# Tuning a minibinder against a MaoC family dehydratase

The target was a MaoC family dehydratase from the Bacteroidota/Chlorobiota group: MAHTYETLQVGDAFSINRFISAEEVRQFADLSGDDNPIHVDPAYAQTTRFGRPIVHGVYLLGIVSKVLGRDFPGHGSVAVSISCRFLRPVHVDSEITVEVKVAEKIEKHRHVRMRIFVYTGGKMALGGEATLIPPSGDDA

The starting design was a 77-residue minibinder: GKILTFSFKESELEGLTSNELQEEAFIAASKTADARKTDPDASYRVNFEGVSEETQDQFLEYADELLDEYDNPGAIQ

Backbone model:
Amino acid sequence: MAHTYETLQVGDAFSINRFISAEEVRQFADLSGDDNPIHVDPAYAQTTRFGRPIVHGVYLLGIVSKVLGRDFPGHGSVAVSISCRFLRPVHVDSEITVEVKVAEKIEKHRHVRMRIFVYTGGKMALGGEATLIPPSGDDA
Amino acid sequence: GKILTFSFKESELEGLTSNELQEEAFIAASKTADARKTDPDASYRVNFEGVSEETQDQFLEYADELLDEYDNPGAIQ
């Protein structure tokens, strides 16, 4: 059941762990067309400072989008904007933690501003914000 | 260069998890990085009130590390 503008409170948070396999990254590369070898070619990645293939930054945003649209606030939420900084690489075959928190409710537009974060190995890999229109009580 | 000042009380930082503390540090780092778009020498300073030395040190370590990632982007496309 999705959270509505009325039930969401500043400080509400949600967290989930997610494993990202090299195989799903290859599938995303095929789907998106972004087959930069840093994401899909271990021999190439070994020659770089990263040593191993890394997950596309925008794929991490896709996982954040799933959390916002399915888990918290959940179904019916519509993104108005998302902005973030990619701070550290996430290697394929790694676990991440996604955290989202309600930072502000904007009564004039009934928007909710979320802070969004992704962690790998206890370090922040992505930090940013998303502005959403959650469903209202009548629209849920 | 400009020095951005952030202030935190005990109630704002003590007891936070490692991730939660990183999230507070991210706010300071991102605002400092934004200031550097127009003033490359911008830096930050933190006033702590009642915050343990251990928490202060950890906050500053996180903020400095995050700010370094902004200036030397290891983050990938």

The site lay across the target's strands and adjoining loops, where L87, F117, Y119 and M124 offered a largely nonpolar surface among the charged R85, R88, E99, K101, R115 and K123. The binder met it with N19, Q22, E23, F26 and I27 from helix 1, and E65, L66, E69 and Y70 from helix 2. All structures and effects described here are model predictions, untested by experiment.

## 1. I27->E

The predicted effect of I27->E on binding was neutral. In binder helix 1, isoleucine had rested against target R115. Glutamate kept that packing and added a salt bridge, but pairing charges also costs them hydration, which may have cancelled the gain. The starting sequence remained the working design.

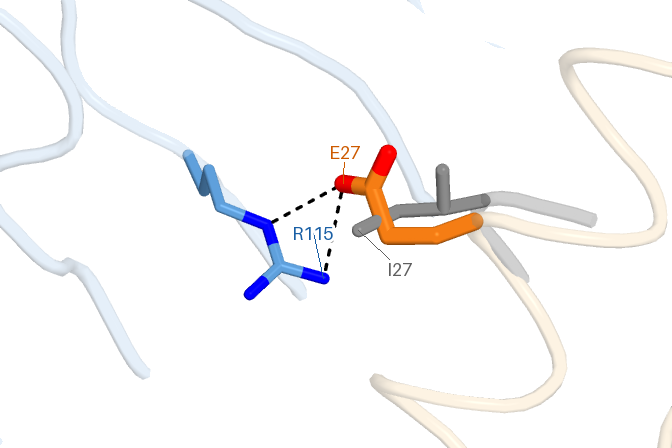
Binder I27->E beside target R115, with the old side chain gray, the new one orange and target residues blue. The close-ups each come from a single predicted structure, whose polar contacts are dashed; some don't hold up in repeat predictions, and the text doesn't count them.

## 2. L66->Y

L66->Y likely left complex formation unaffected, and leucine stayed. The larger tyrosine extended this helix 2 position's packing from target M124 to L87 as well. Meanwhile, binder E65 lost its salt bridge to target K123, a possible offset.

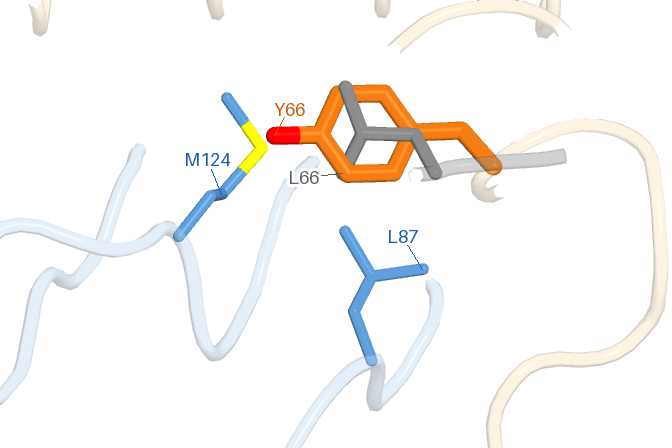
Binder L66->Y with target L87 and M124.

## 3. A75->S

The modelled effect of A75->S on binding was neutral, so it was not kept. This binder loop alanine only grazed target L87 and R88. Serine just brushed L87, and its hydroxyl found no partner on the target.

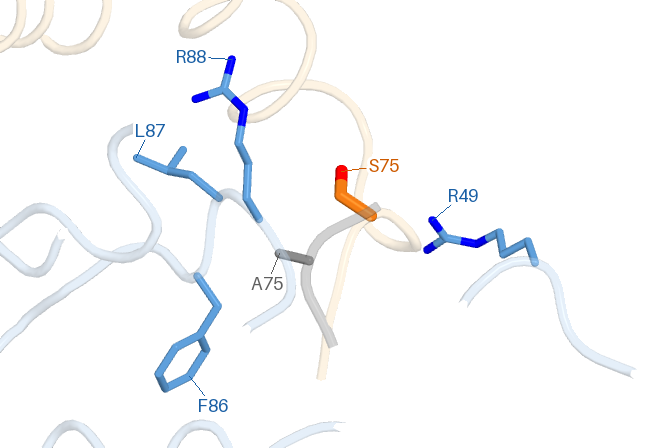
Binder A75->S near target R49, F86, L87 and R88.

## 4. G74->W

G74->W had little effect on predicted binding. The binder's loop glycine had scarcely reached target R49 and F50, whereas tryptophan lay against F50, I54 and F86 through P89, and hydrogen-bonded to the backbone of L87 and R88. The contacts did not explain why so much added surface brought no benefit. Glycine was retained.

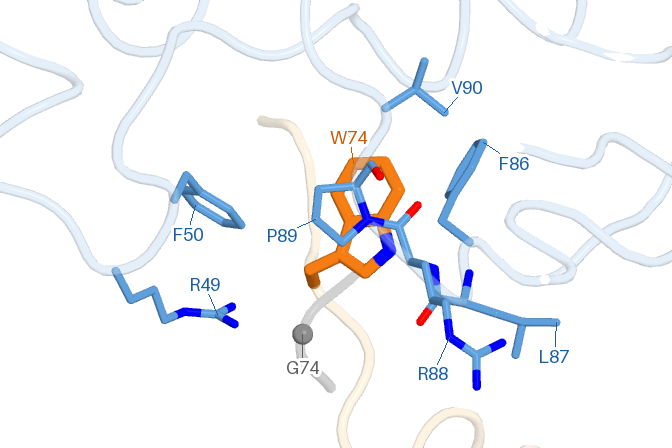
Binder G74->W among target R49, F50 and F86 through V90.

## 5. I76->Y

Complex formation was predicted to be about the same with I76->Y. In the same binder loop, a glancing contact with target F86 gave way to packing against F50, L87, R88 and P89, while binder Q77 settled on F86. Again, an aromatic ring added contact without advantage, and it was set aside.

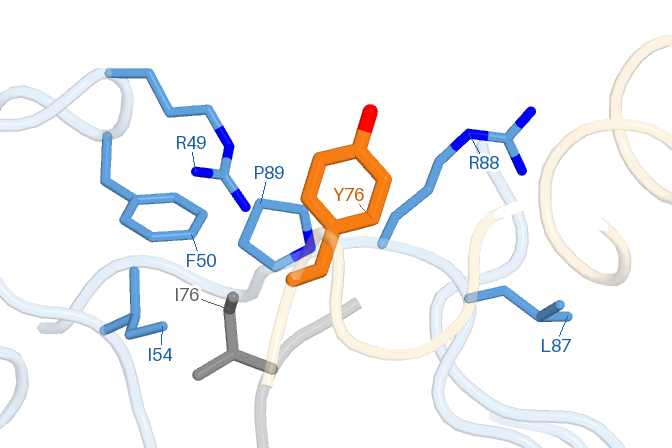
Binder I76->Y with target F50, L87, R88 and P89.

## 6. Y70->W

The computed effect of Y70->W on binding was positive, and it entered the working design. Like tyrosine, this helix 2 tryptophan packed against target R85 and L87, but its backbone also hydrogen-bonded to R85. Broad aromatic rings pair well with arginine's flat guanidinium group, and the indole may have helped position R85 for that bond.

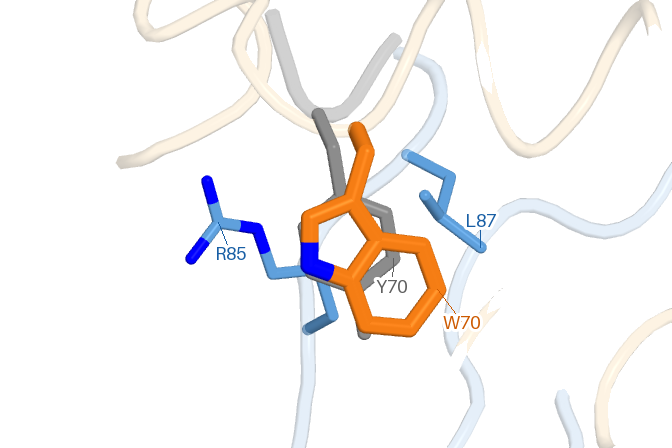
Binder Y70->W against target R85 and L87.

## 7. E23->I

The predicted effect of E23->I on binding was strongly detrimental, so glutamate stayed. From binder helix 1, it had formed a salt bridge with target K101, hydrogen-bonded to Y119 and packed against F117. Isoleucine's side chain can make neither polar interaction, a plausible cause, although the variant could not be placed reliably enough to assess its contacts.

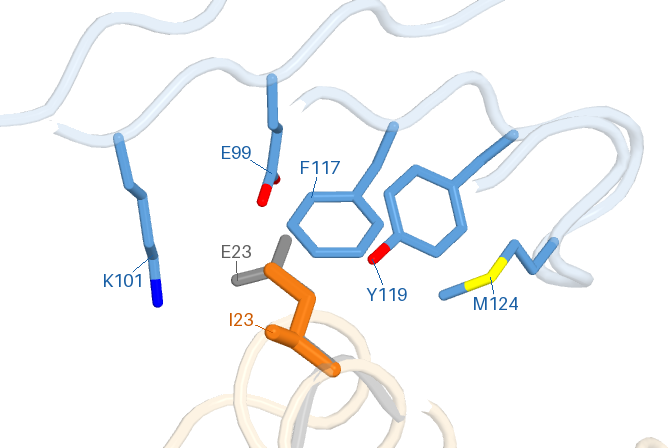
Binder E23->I, laid onto the earlier design's pose, with target E99, K101, F117 and Y119.

## 8. E69->L

E69->L was predicted to favor complex formation and was carried forward. This helix 2 position gave up its salt bridge with target R88 but still packed against it and now reached L87, which binder W70 no longer touched. An uncharged side chain may have suited the surface around L87 better than a carboxylate.

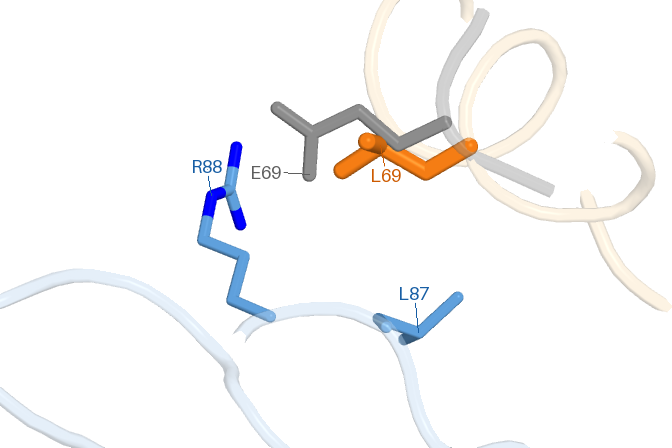
Binder E69->L beside target L87 and R88.

## 9. Y62->N

The modelled effect of Y62->N on binding was positive, and it joined the working design. The helix 2 tyrosine had only skimmed target K123, and asparagine made no lasting target contact. Elsewhere, the backbone of binder P73 gained a hydrogen bond to target R49. The benefit may have been indirect, since local contacts did not account for it.

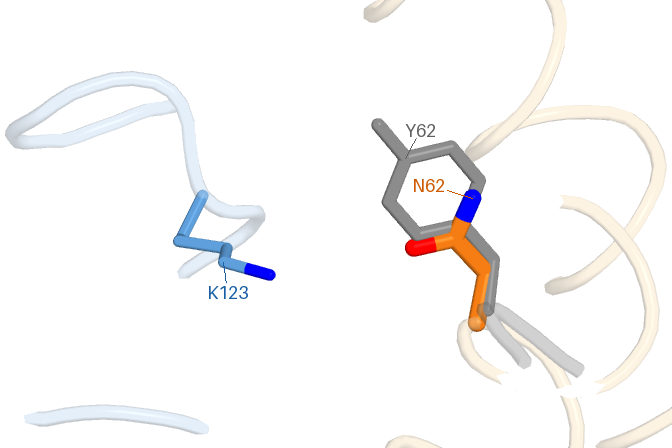
Binder Y62->N near target K123.

## 10. N19->M

The expected effect of N19->M on binding was neutral, and asparagine stayed. In binder helix 1, methionine exchanged a hydrogen bond with target E99 for packing against T97, apparently an even trade. Both residues leaned on target Y119 and hydrogen-bonded to it through their backbone.

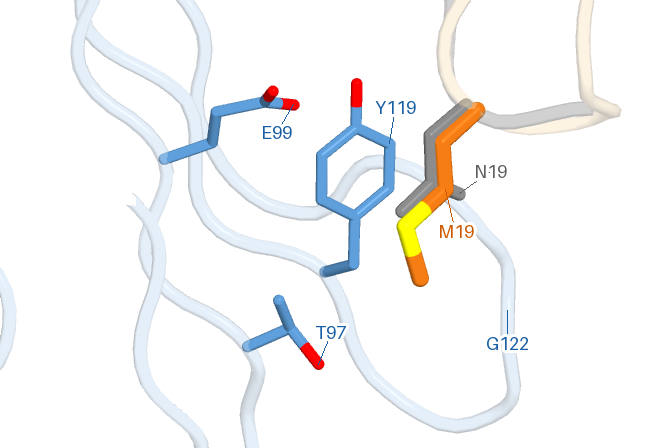
Binder N19->M with target T97, E99 and Y119.

## 11. D71->E

D71->E likely left complex formation unaffected and was not adopted. Lengthening this binder loop side chain broke its salt bridge with target R85, and binder P73 lost its hydrogen bond to target R49. Neither interaction seemed essential, which also cautioned against crediting the P73 bond for round 9.

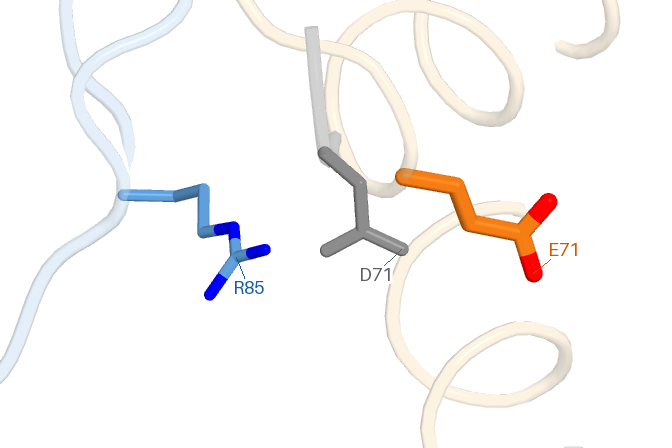
Binder D71->E beside target R85.

## 12. W70->D

The computed effect of W70->D on binding was negative, so tryptophan remained. Aspartate still packed against target R85 and formed a salt bridge with it, but the backbone hydrogen bond disappeared. Binder F26 and S30 also gained contacts with R85. Even so, this helix 2 position appeared better served by a large ring than by a complementary charge.

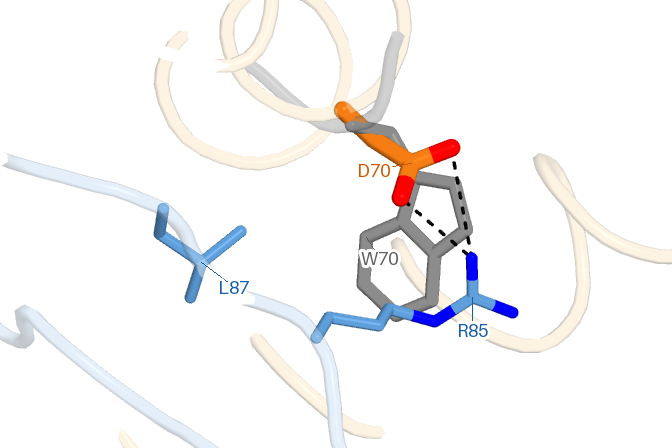
Binder W70->D with target R85 and L87.

## 13. E23->W

E23->W was highly detrimental to predicted binding and was discarded. Tryptophan packed against target E99, K101, F117 and Y119 and hydrogen-bonded to E99 and Y119, but lost the K101 salt bridge. Binder F26 also parted from target G128, and binder P73 from target R49. Together with round 7, this suggested that position 23 needed its carboxylate, despite the like charge of nearby target E99.

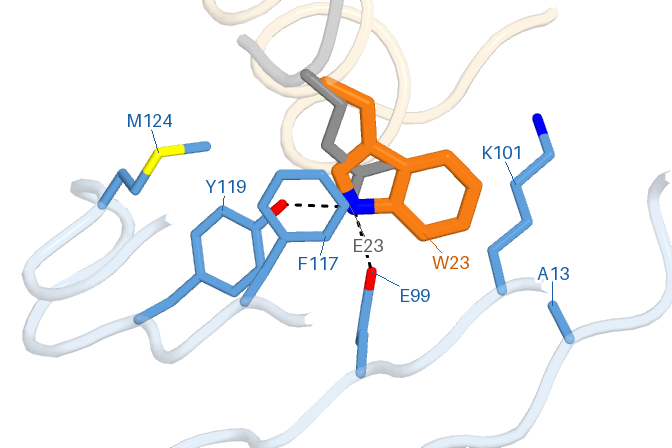
Binder E23->W among target E99, K101, F117 and Y119.

## 14. N19->R

N19->R was predicted to leave complex formation about the same and was not kept. Arginine replaced the hydrogen bond to target E99 with a salt bridge, while preserving the packing and backbone hydrogen bond with Y119. Asparagine, methionine and arginine all shared those Y119 contacts, perhaps explaining this helix 1 position's tolerance.

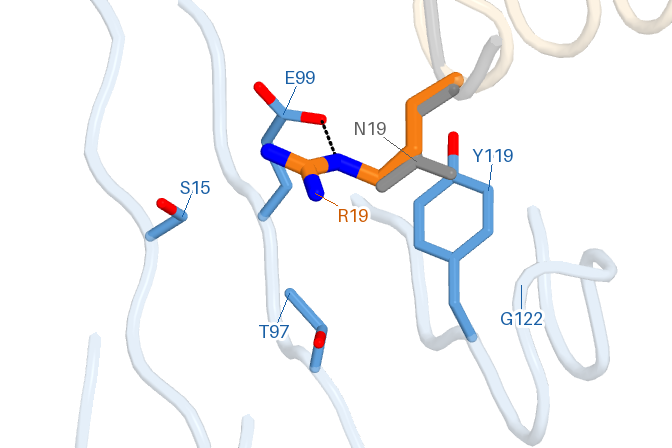
Binder N19->R with target T97, E99 and Y119.

## 15. Q22->L

The modelled effect of Q22->L on binding was negative, and glutamine was retained. From helix 1, it had rested on target Y119 and hydrogen-bonded to the backbone of G122 and M124. Leucine merely packed against M124, probably leaving those backbone groups less well satisfied. Binder N19 and E65 also lost their respective polar links to target E99 and K123.

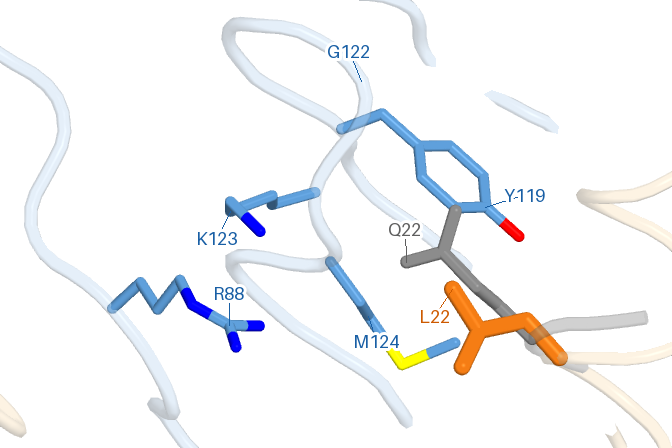
Binder Q22->L beside target Y119, G122, K123 and M124.

## 16. E65->D

The predicted effect of E65->D on binding was neutral, leaving the working design unchanged. The helix 2 glutamate had bridged target R88 and K123, while the shorter aspartate hardly reached R88. Those salt bridges apparently contributed little, as is common where water competes for the charges.

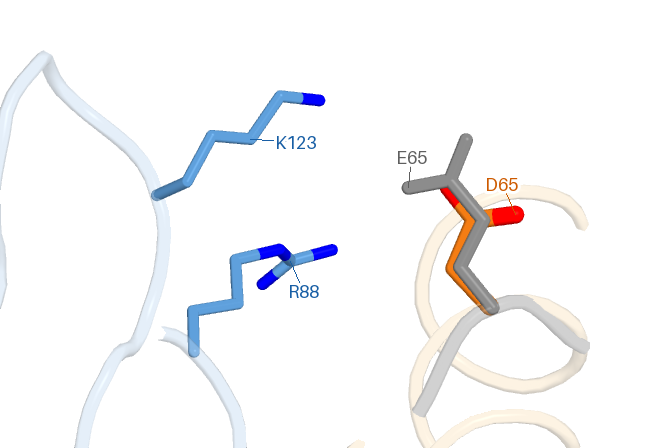
Binder E65->D with target R88 and K123.

## 17. L69->N

L69->N was predicted to favor complex formation and was adopted. Asparagine gave up packing against target R88, stayed against L87 and hydrogen-bonded to its backbone. Binder L66, N72 and P73 gained contacts with target L87, R49 and F86, respectively. The amide may have preserved leucine's advantage of being uncharged while adding a directional bond from helix 2.

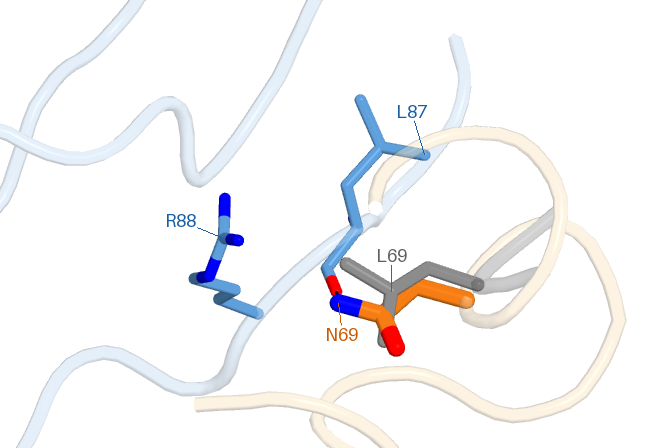
Binder L69->N beside target L87 and R88.

## The resulting design

The best design combined Y62->N, E69->N (by way of leucine) and Y70->W, and was predicted to bind far better than the start, with a confidently modelled interface.

Its sequence was: GKILTFSFKESELEGLTSNELQEEAFIAASKTADARKTDPDASYRVNFEGVSEETQDQFLENADELLDNWDNPGAIQ

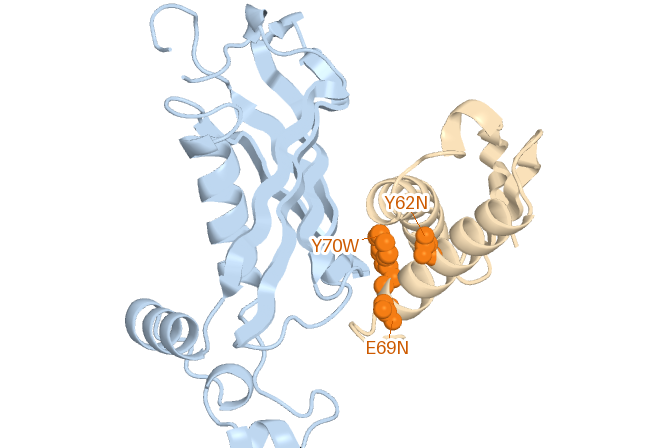
The final complex, with the target pale blue, the binder pale orange and side chains that differ from the start as orange spheres.

## What this target wants from a binder

On binder helix 1, the predictions favored a carboxylate at 23 for target K101 and Y119, and an amide at 22 for the backbone of target G122 and M124. Hydrophobic replacements fared worse at both, especially at 23. Binder F26 covered the nonpolar patch around target L87, F117 and M124, although it was never varied.

On helix 2, they favored a large aromatic at 70 against target R85, where aspartate is best avoided, and an uncharged residue at 69, preferably asparagine bonded to the target's L87 backbone. Asparagine was also preferred to tyrosine at 62, for unclear reasons.

Binder positions 19, 27, 65 and 66 and the loop tolerated the mutations tried. Extra salt bridges or bulky loop aromatics did not by themselves improve predicted binding.